The target was the FlgN protein from Chloracidobacterium.

Target sequence: MKTRQQIDREERSLRDLREAGRALETLTRRLAKRFDAVPKGTRPQLSKQDLEDLKQVEKLAKRVRDLQGARGDGEDATPLPGDFSEQIALLAQLGTEVRQQSEQVSRHTVSVGILARTTRLLRLSRVLRATDL

Starting minibinder sequence: SSKEEDKKYAQLIKDLFKSALKQGVDPKIIKELEKNTKENLESAKTPAEQEKFYELLYEFYQKKIKALLQ

Modelled complex:
């Protein structure tokens, strides 16, 4: 049985997913643009704002996973790049891919690519934040 | 062995959808989920990713069908 309230909740959840995907793309691309001149092999000092933005990336990735019905952060053994420039480019690439895939999901379907990519965003955000130490 | 694990999940999903149809789930929704499976598996870039996608899809479909039957 589907009530009008249940359908409204499902459509709101889908709208929220797409909004979170757009926010992830915007935030990760903004971060990457701040560092687009960083030479390969160089690891810049992150500002307080950069660290806050990375925490927000993590928060948004967790929200996307929740909206897709996932529990926890997921498991991902894929190696991350060690170079900062490659890490920040990957962050923006993943954010863009999550946004793109969020536009393709319906009320009845899932993108497991979103789940895999948000797990990688969480790991990557934590690696980027940890290197400030 | 990765190929054998993929065949296991493919059969589990097939059996799940067959059972859902017998229990009255709308066939149009099942067809949409079948398309969803194909699309997601085609997006996998490595055999390890494909194996993970199969597992995630099966878990999602179990929850989705349970909700549809309530």
């Amino acid at each position: 049985m589907k009530t009008r309230q249940q359908i409204d909740r499902e459509e709101r959840s889908l709208r929220d997913l797409r909004e979170a995907g757009r926010a992830l793309e915007t935030l990760t691309r903004r971060l990457a643009k701040r560092f687009d001149a960083v030479p390969k092999g160089t690891r810049p000092q992150l500002s307080k704002q950069d660290l806050e933005d990375l925490k927000q990336v993590e928060k948004l990735a967790k929200r996307v996973r929740d909206l897709q019905g996932a529990r926890g952060d997921g498991e991902d053994a894929t190696p991350l790049p060690g170079d900062f420039s490659e890490q920040i480019a990957l962050l923006a690439q993943l954010g863009t891919e999550v946004r793109q895939q969020s536009e393709q999901v319906s009320r009845h379907t899932v993108s497991v690519g979103i789940l895999a990519r948000t797990t990688r965003l969480l790991r990557l955000s934590r690696v980027l934040r940890a290197t400030d130490l | 062995s990765s190929k054998e694990e993929d065949k296991k999940y493919a059969q589990l999903i097939k059996d799940l959808f067959k059972s859902a149809l017998k229990q009255g789930v709308d066939p149009k929704i099942i067809k949409e989920l079948e398309k969803n499976t194909k699309e997601n598996l085609e997006s996998a870039k490595t055999p390890a990713e494909q194996e993970k996608f199969y597992e995630l899809l099966y878990e999602f479909y179990q929850k989705k069908i349970k909700a549809l039957l309530q």

All structures and binding outcomes here were computed predictions, with no experiments behind them.

When the first trial introduced N40V and K45D, we saw looser predicted binding. Asn40, on the binder's second helix, had hydrogen-bonded to the backbone of the target's Val110 and Val112, which a valine side chain cannot do. The binder's loop residue Lys45 had sat near the target's Arg117, so aspartate might have eased a repulsion, yet the variant could not be placed reliably. The lost hydrogen bonds were a plausible cause, though neither mutation was tested alone. The starting design remained the parent, the best design so far and the basis for the next trial.

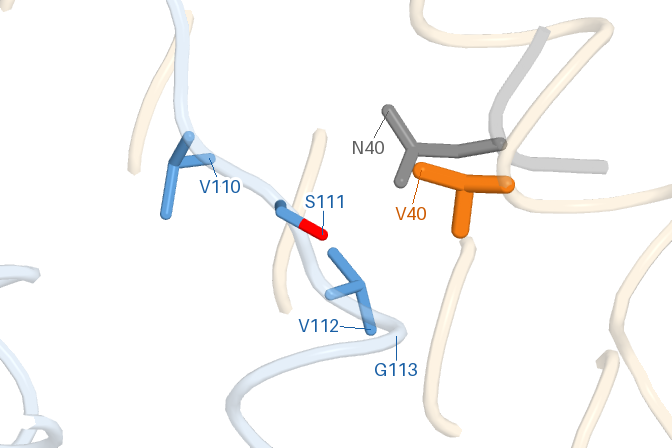
N40V beside target residues Val110 through Gly113, with the old side chain in gray, the new one in orange and the target in blue. Each close-up shows one of several predicted models, with close polar atoms joined by dashes; the discussion ignores those that don't recur across predictions.

Introduced into the parent, F60E produced a loss in predicted binding. Phe60, on the binder's third helix, had rested against the target's loop residues His108, Thr109 and Val110. With glutamate there, no dependable binding mode emerged, probably because a charged group is costly to pull out of water and bury.

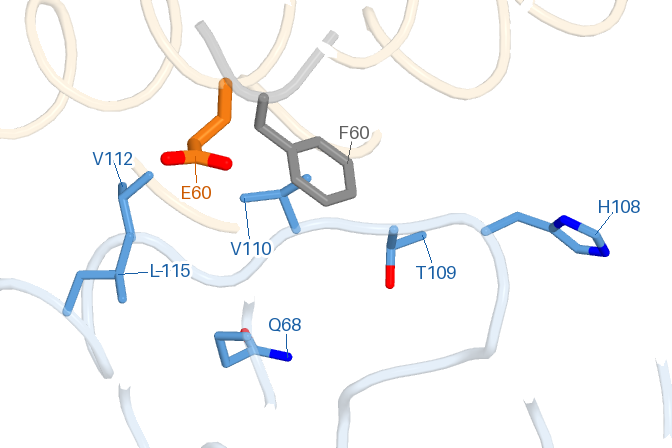
F60E with the target's Gln68, His108, Thr109, Val110, Val112 and Leu115.

The next pair, E55K and K63N, stabilized the modelled complex. Both lay on the binder's third helix, where position 55 had no lasting contact with the target before or after. Lys63 had hydrogen-bonded to the backbone of the target's Gly69, whereas asparagine only grazed the target's Arg71. These contacts did not explain the gain, and neither mutation could be credited separately. Both went into the new parent.

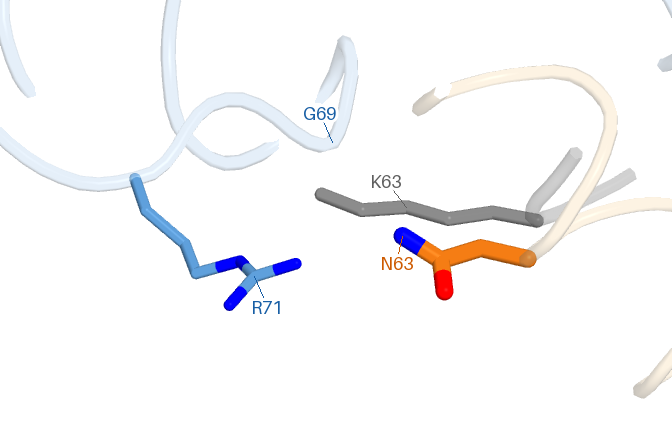
K63N near the target's Gly69 and Arg71.

With K64R, predicted binding became looser. In the parent, Lys64 on the third helix formed a salt bridge with the target's Glu10 and hydrogen bonds to its His108 and Arg107 backbone, despite lying near its positively charged Lys2. Arginine kept the backbone bond and still touched His108, but lost the salt bridge and the hydrogen bond to the histidine. Its broader, flatter tip apparently fitted this spot less well, even with the same charge.

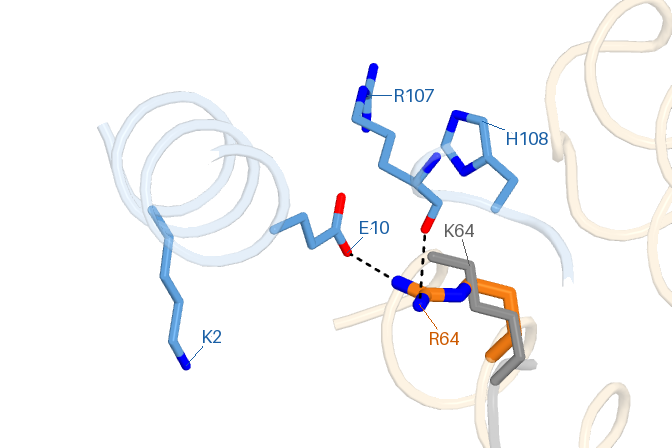
K64R among the target's Lys2, Glu10, Arg107 and His108.

Placed in the same parent, K64Q produced a large loss in predicted binding, and the binder's position on the target became uncertain. Glutamine can donate hydrogen bonds but has no charge to pair with the target's Glu10. Taken with the arginine result, this suggested that both the charge and the shape of lysine mattered in this parent.

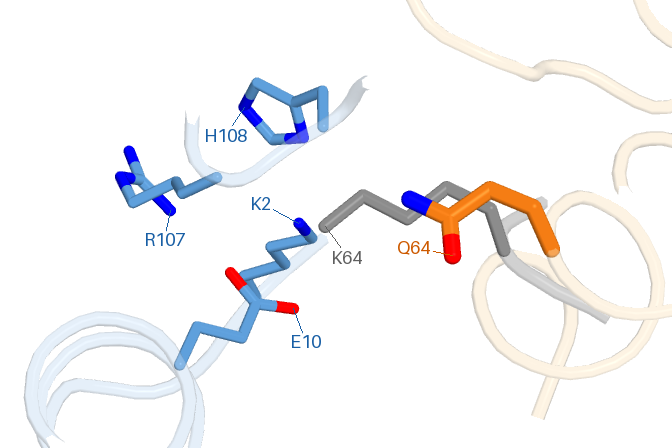
K64Q with the target's Lys2, Glu10, Arg107 and His108.

The outcome of I29R was a strongly destabilized complex in the prediction. Ile29, on the binder's second helix, had offered a compact nonpolar surface to the target's His108, and the arginine variant found no convincing way to dock. A long, positive side chain was probably a poor substitute, especially with the target's Lys2 and Arg107 in the neighbourhood.

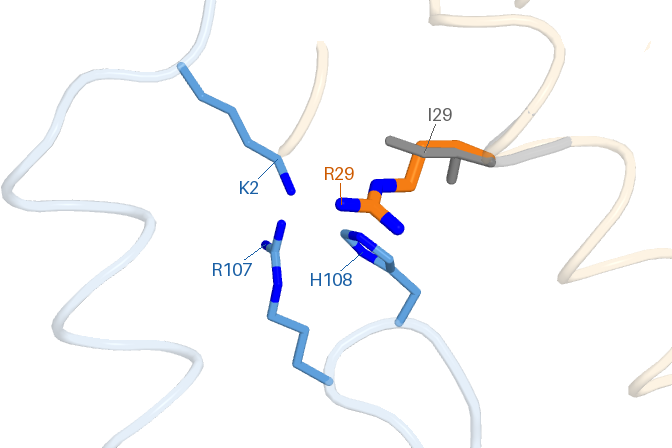
I29R, laid onto the parent's pose, near the target's Lys2, Arg107 and His108.

When S2H went in, predicted binding held about steady. Position 2 lay at the start of the binder's first helix, and neither serine nor histidine made a persistent contact with the target, so the new ring had little to act on. The parent kept its serine.

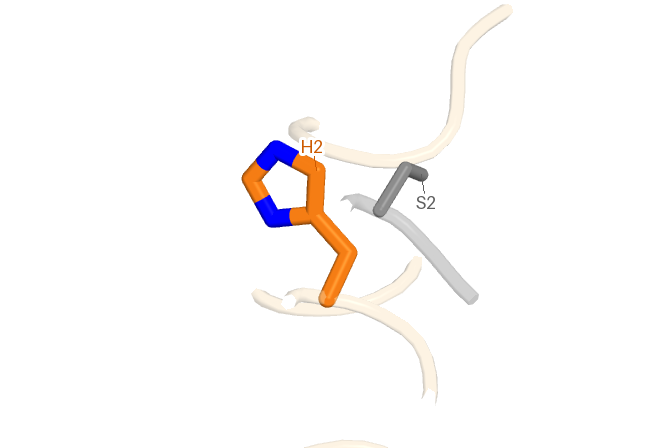
S2H, with no target residue close enough to be drawn.

Made in the parent, L56A lowered predicted binding. Leu56, on the binder's third helix, had leaned on the target's Val112, and alanine still touched that residue. A lone methyl group covers much less of a nonpolar neighbour than leucine does, so the contact probably survived in a thinner form.

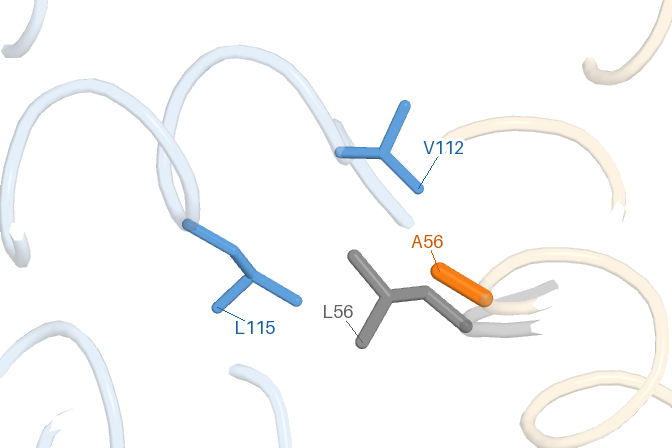
L56A beside the target's Val112 and Leu115.

The next trial, F53A, stabilized the predicted complex. The binder's Phe53 sat about one helical turn from Leu56 and also touched the target's Val112, as did the alanine that replaced it. The ring may have been more bulk than this spot could comfortably hold, although the unchanged contact did not reveal why trimming helped here and hurt at position 56. F53A was carried forward.

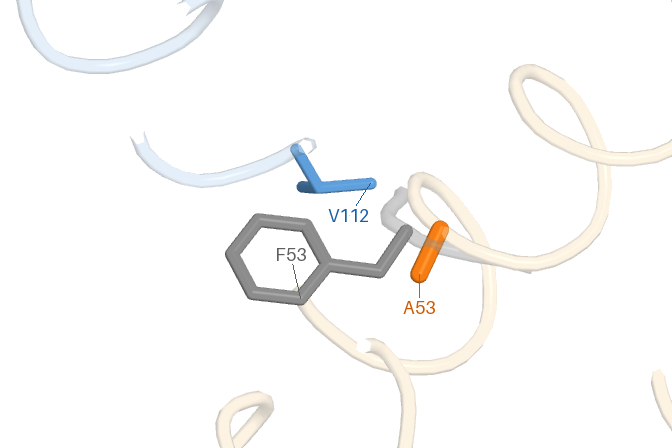
F53A next to the target's Val112.

On introducing N36T, we saw much looser predicted binding. Asn36, on the binder's second helix, had nestled against the target's Thr109 and hydrogen-bonded to the backbone of its Val110. The variant gave no trustworthy bound structure. Threonine is polar too, but it is shorter and branches close to the main chain, so it probably could not reach the same partner.

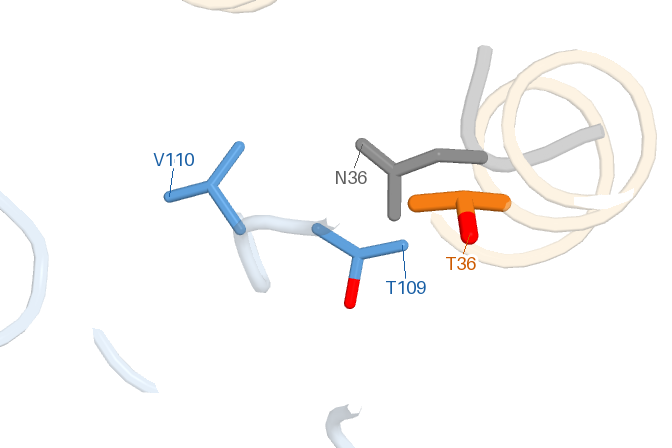
N36T beside the target's Thr109 and Val110.

Introduced into the parent, F60A produced a large gain in predicted binding. Where phenylalanine had touched the target's His108, Thr109 and Val110, alanine touched its Gly69 and Val110. The binder's Leu57 and Tyr61 now reached that valine too, and its Asn63 gained a hydrogen bond to the Gly69 backbone.

In exchange, the binder's Glu32 lost contact with the target's His108, and the binder's Lys64 gave up its salt bridge and its backbone hydrogen bond. The likely reading was that the ring had acted as a wedge, and removing it let the third helix settle around the target's Val110. Glutamate had also removed the ring, but was larger than alanine and charged. The F60A variant became the parent.

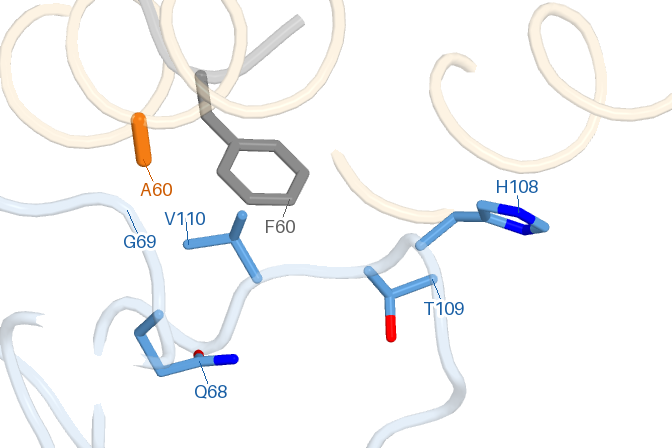
F60A with the target's Gln68, Gly69, His108, Thr109 and Val110.

Together, A60L and Y61Q greatly destabilized the modelled complex. Leucine reached the target's Ala70, Val110 and Leu115, while glutamine only brushed the Val110 that tyrosine had covered. Along the same binder helix, Ala53, Leu57 and Asn63 lost their packing against the target's Val112, Val110 and Gly69, respectively. The helix seemed to have been pushed out of place, though this trial could not divide the blame.

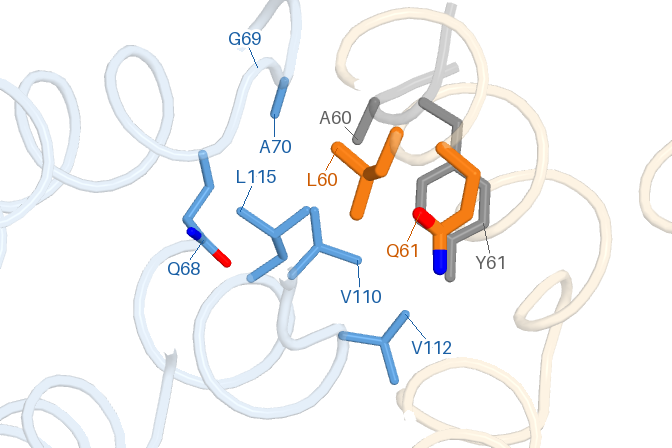
A60L and Y61Q with the target's Gln68, Gly69, Ala70, Val110, Val112 and Leu115.

With L33F on the binder's second helix, predicted binding loosened. Both side chains touched the target's His108, but their neighbours rearranged. The binder's Glu32 moved onto that histidine, losing its hydrogen bond to the target's Ser106 and its contact with Thr109, while the binder's Lys64 came off the histidine. The larger ring probably crowded the site, and a new contact between the binder's Asn36 and the target's Val110 did not compensate.

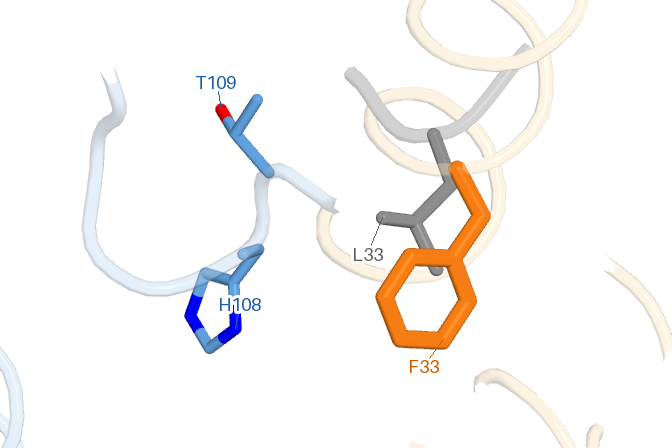
L33F beside the target's His108 and Thr109.

Added to the parent, I29T and A60V produced a steep drop in predicted binding. Threonine traded isoleucine's contact with the target's His108 for a hydrogen bond to its Lys2, and valine added the target's Ala70 to alanine's partners. Among other shifts, the binder's Leu33 and Tyr61 lost touch with the target's His108 and Val110, respectively. Less nonpolar surface at position 29, more bulk at position 60, or both could have been responsible.

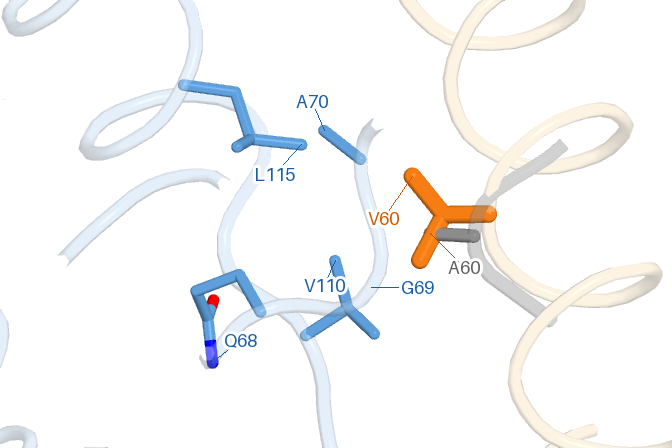
A60V with the target's Gln68, Gly69, Ala70, Val110 and Leu115.

The outcome of N36V was a far less stable predicted complex, with no well-defined placement of the binder. Valine has roughly threonine's shape but no polar group, so it could not replace asparagine's hydrogen bond to the backbone of the target's Val110. Both substitutions pointed to a need for the amide.

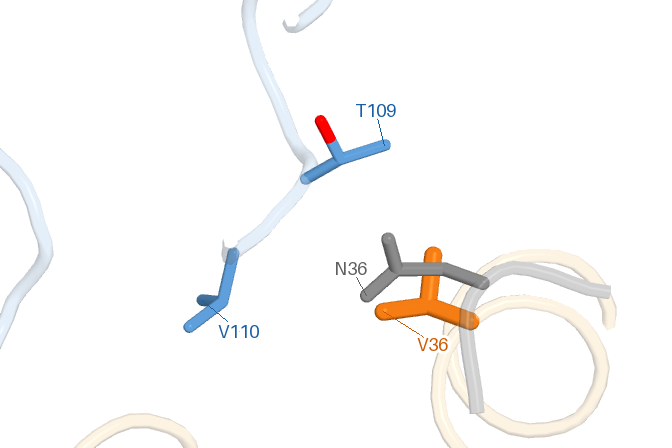
N36V near the target's Thr109 and Val110.

When N36H and A53M went in together, predicted binding was much looser, and the docking was too uncertain to read contacts from. Histidine can form hydrogen bonds, but its ring may not have fitted where asparagine met the target's Thr109 and Val110. Methionine restored bulk beside the target's Val112, where trimming had helped. Either mutation could have done the damage.

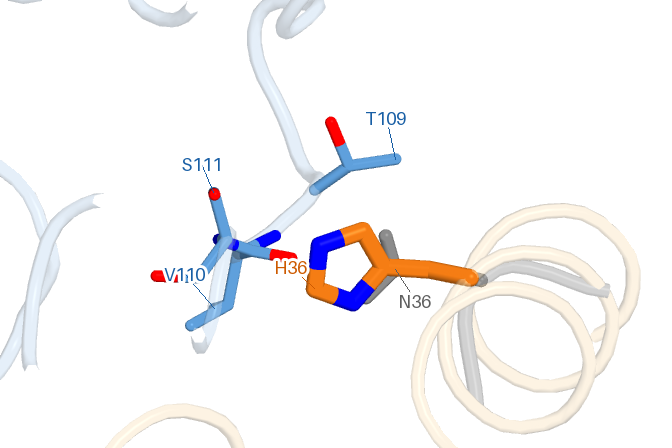
N36H, laid onto the parent's pose, with the target's Thr109, Val110 and Ser111.

Introduced alone, A60V produced a large loss in predicted binding, so it needed no help from I29T to do harm. Valine touched the target's Gly69, Ala70 and Val110, but the binder's Asn63 and Lys64 no longer packed against the target's Gly69 and Gln68, respectively. Two extra methyl groups were apparently enough to disturb the fit, and valine's lower preference for helices may have added to the cost.

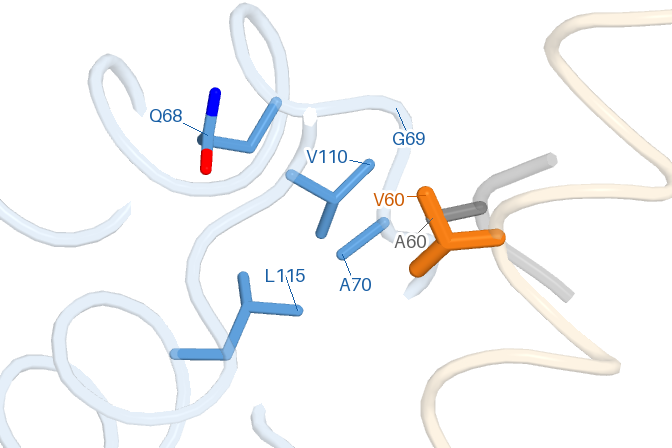
A60V among the target's Gln68, Gly69, Ala70, Val110 and Leu115.

On its own, A60L strongly destabilized the modelled complex. Leucine kept alanine's partners and added the target's Ala70 and Leu115, and the binder's Lys64 regained its bond to the target's Arg107 backbone. However, the binder's Leu33, Leu57 and Asn63 lost their packing against the target's His108, Val110 and Gly69, respectively. As with valine, extra contact at one position seemed to come at the expense of the wider interface.

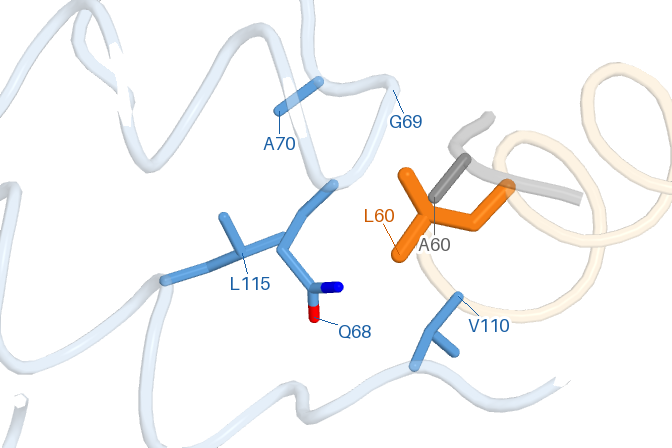
A60L among the target's Gln68, Gly69, Ala70, Val110 and Leu115.

With Y61F, we saw essentially steady predicted binding. Either ring on the binder's third helix lay against the target's Val110, suggesting that the aromatic surface made the contact and the hydroxyl added little. The parent kept its tyrosine.

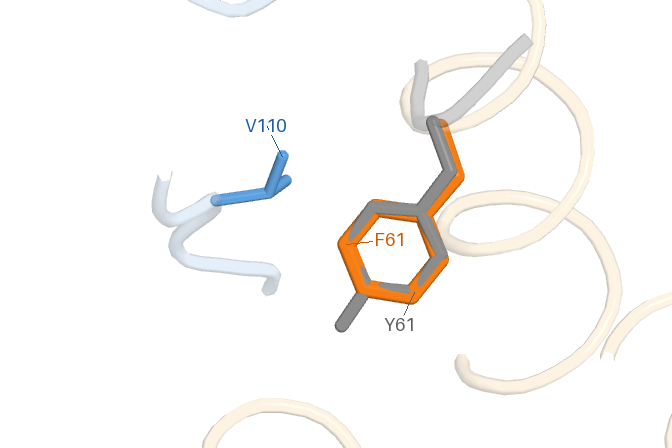
Y61F beside the target's Val110.

The best design overall carried F53A, E55K, F60A and K63N. It was predicted to bind far better than the starting design, and its interface was modelled with confidence.

Final sequence: SSKEEDKKYAQLIKDLFKSALKQGVDPKIIKELEKNTKENLESAKTPAEQEKAYKLLYEAYQNKIKALLQ

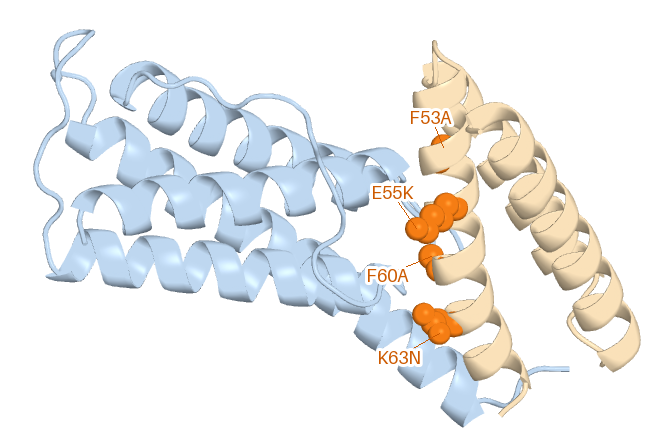
The whole final complex, with the target in pale blue, the binder in pale orange and the side chains that differ from the start as orange spheres.

The predictions favored a binder whose second and third helices fitted closely around the target's stretch from Ser106 to Val112. On the second helix, that meant aliphatic Ile29 and Leu33 against the target's His108, with the binder's Glu32 hydrogen-bonding to the target's Ser106. It also meant asparagines at binder positions 36 and 40 to bond with the target's backbone, with firmer evidence for position 36.

On the third helix, the clearest preference was for alanine at position 60, which apparently let Leu57 and an aromatic ring at position 61 close in on the target's Val110. Alanine also beat phenylalanine at binder position 53, whereas position 56 did better with leucine. The binder's Asn63 met the target's Gly69, and lysine was the best residue tried at binder position 64, although that comparison came before F60A changed its contacts.

The predictions disfavored bulk or negative charge at binder position 60, arginine at 29, phenylalanine at 33, and threonine or valine at 36. Overall, they favored keeping the hydrogen bonds to the backbone of the target's Val110 and Val112, with side chains sized to let their neighbours reach the target too.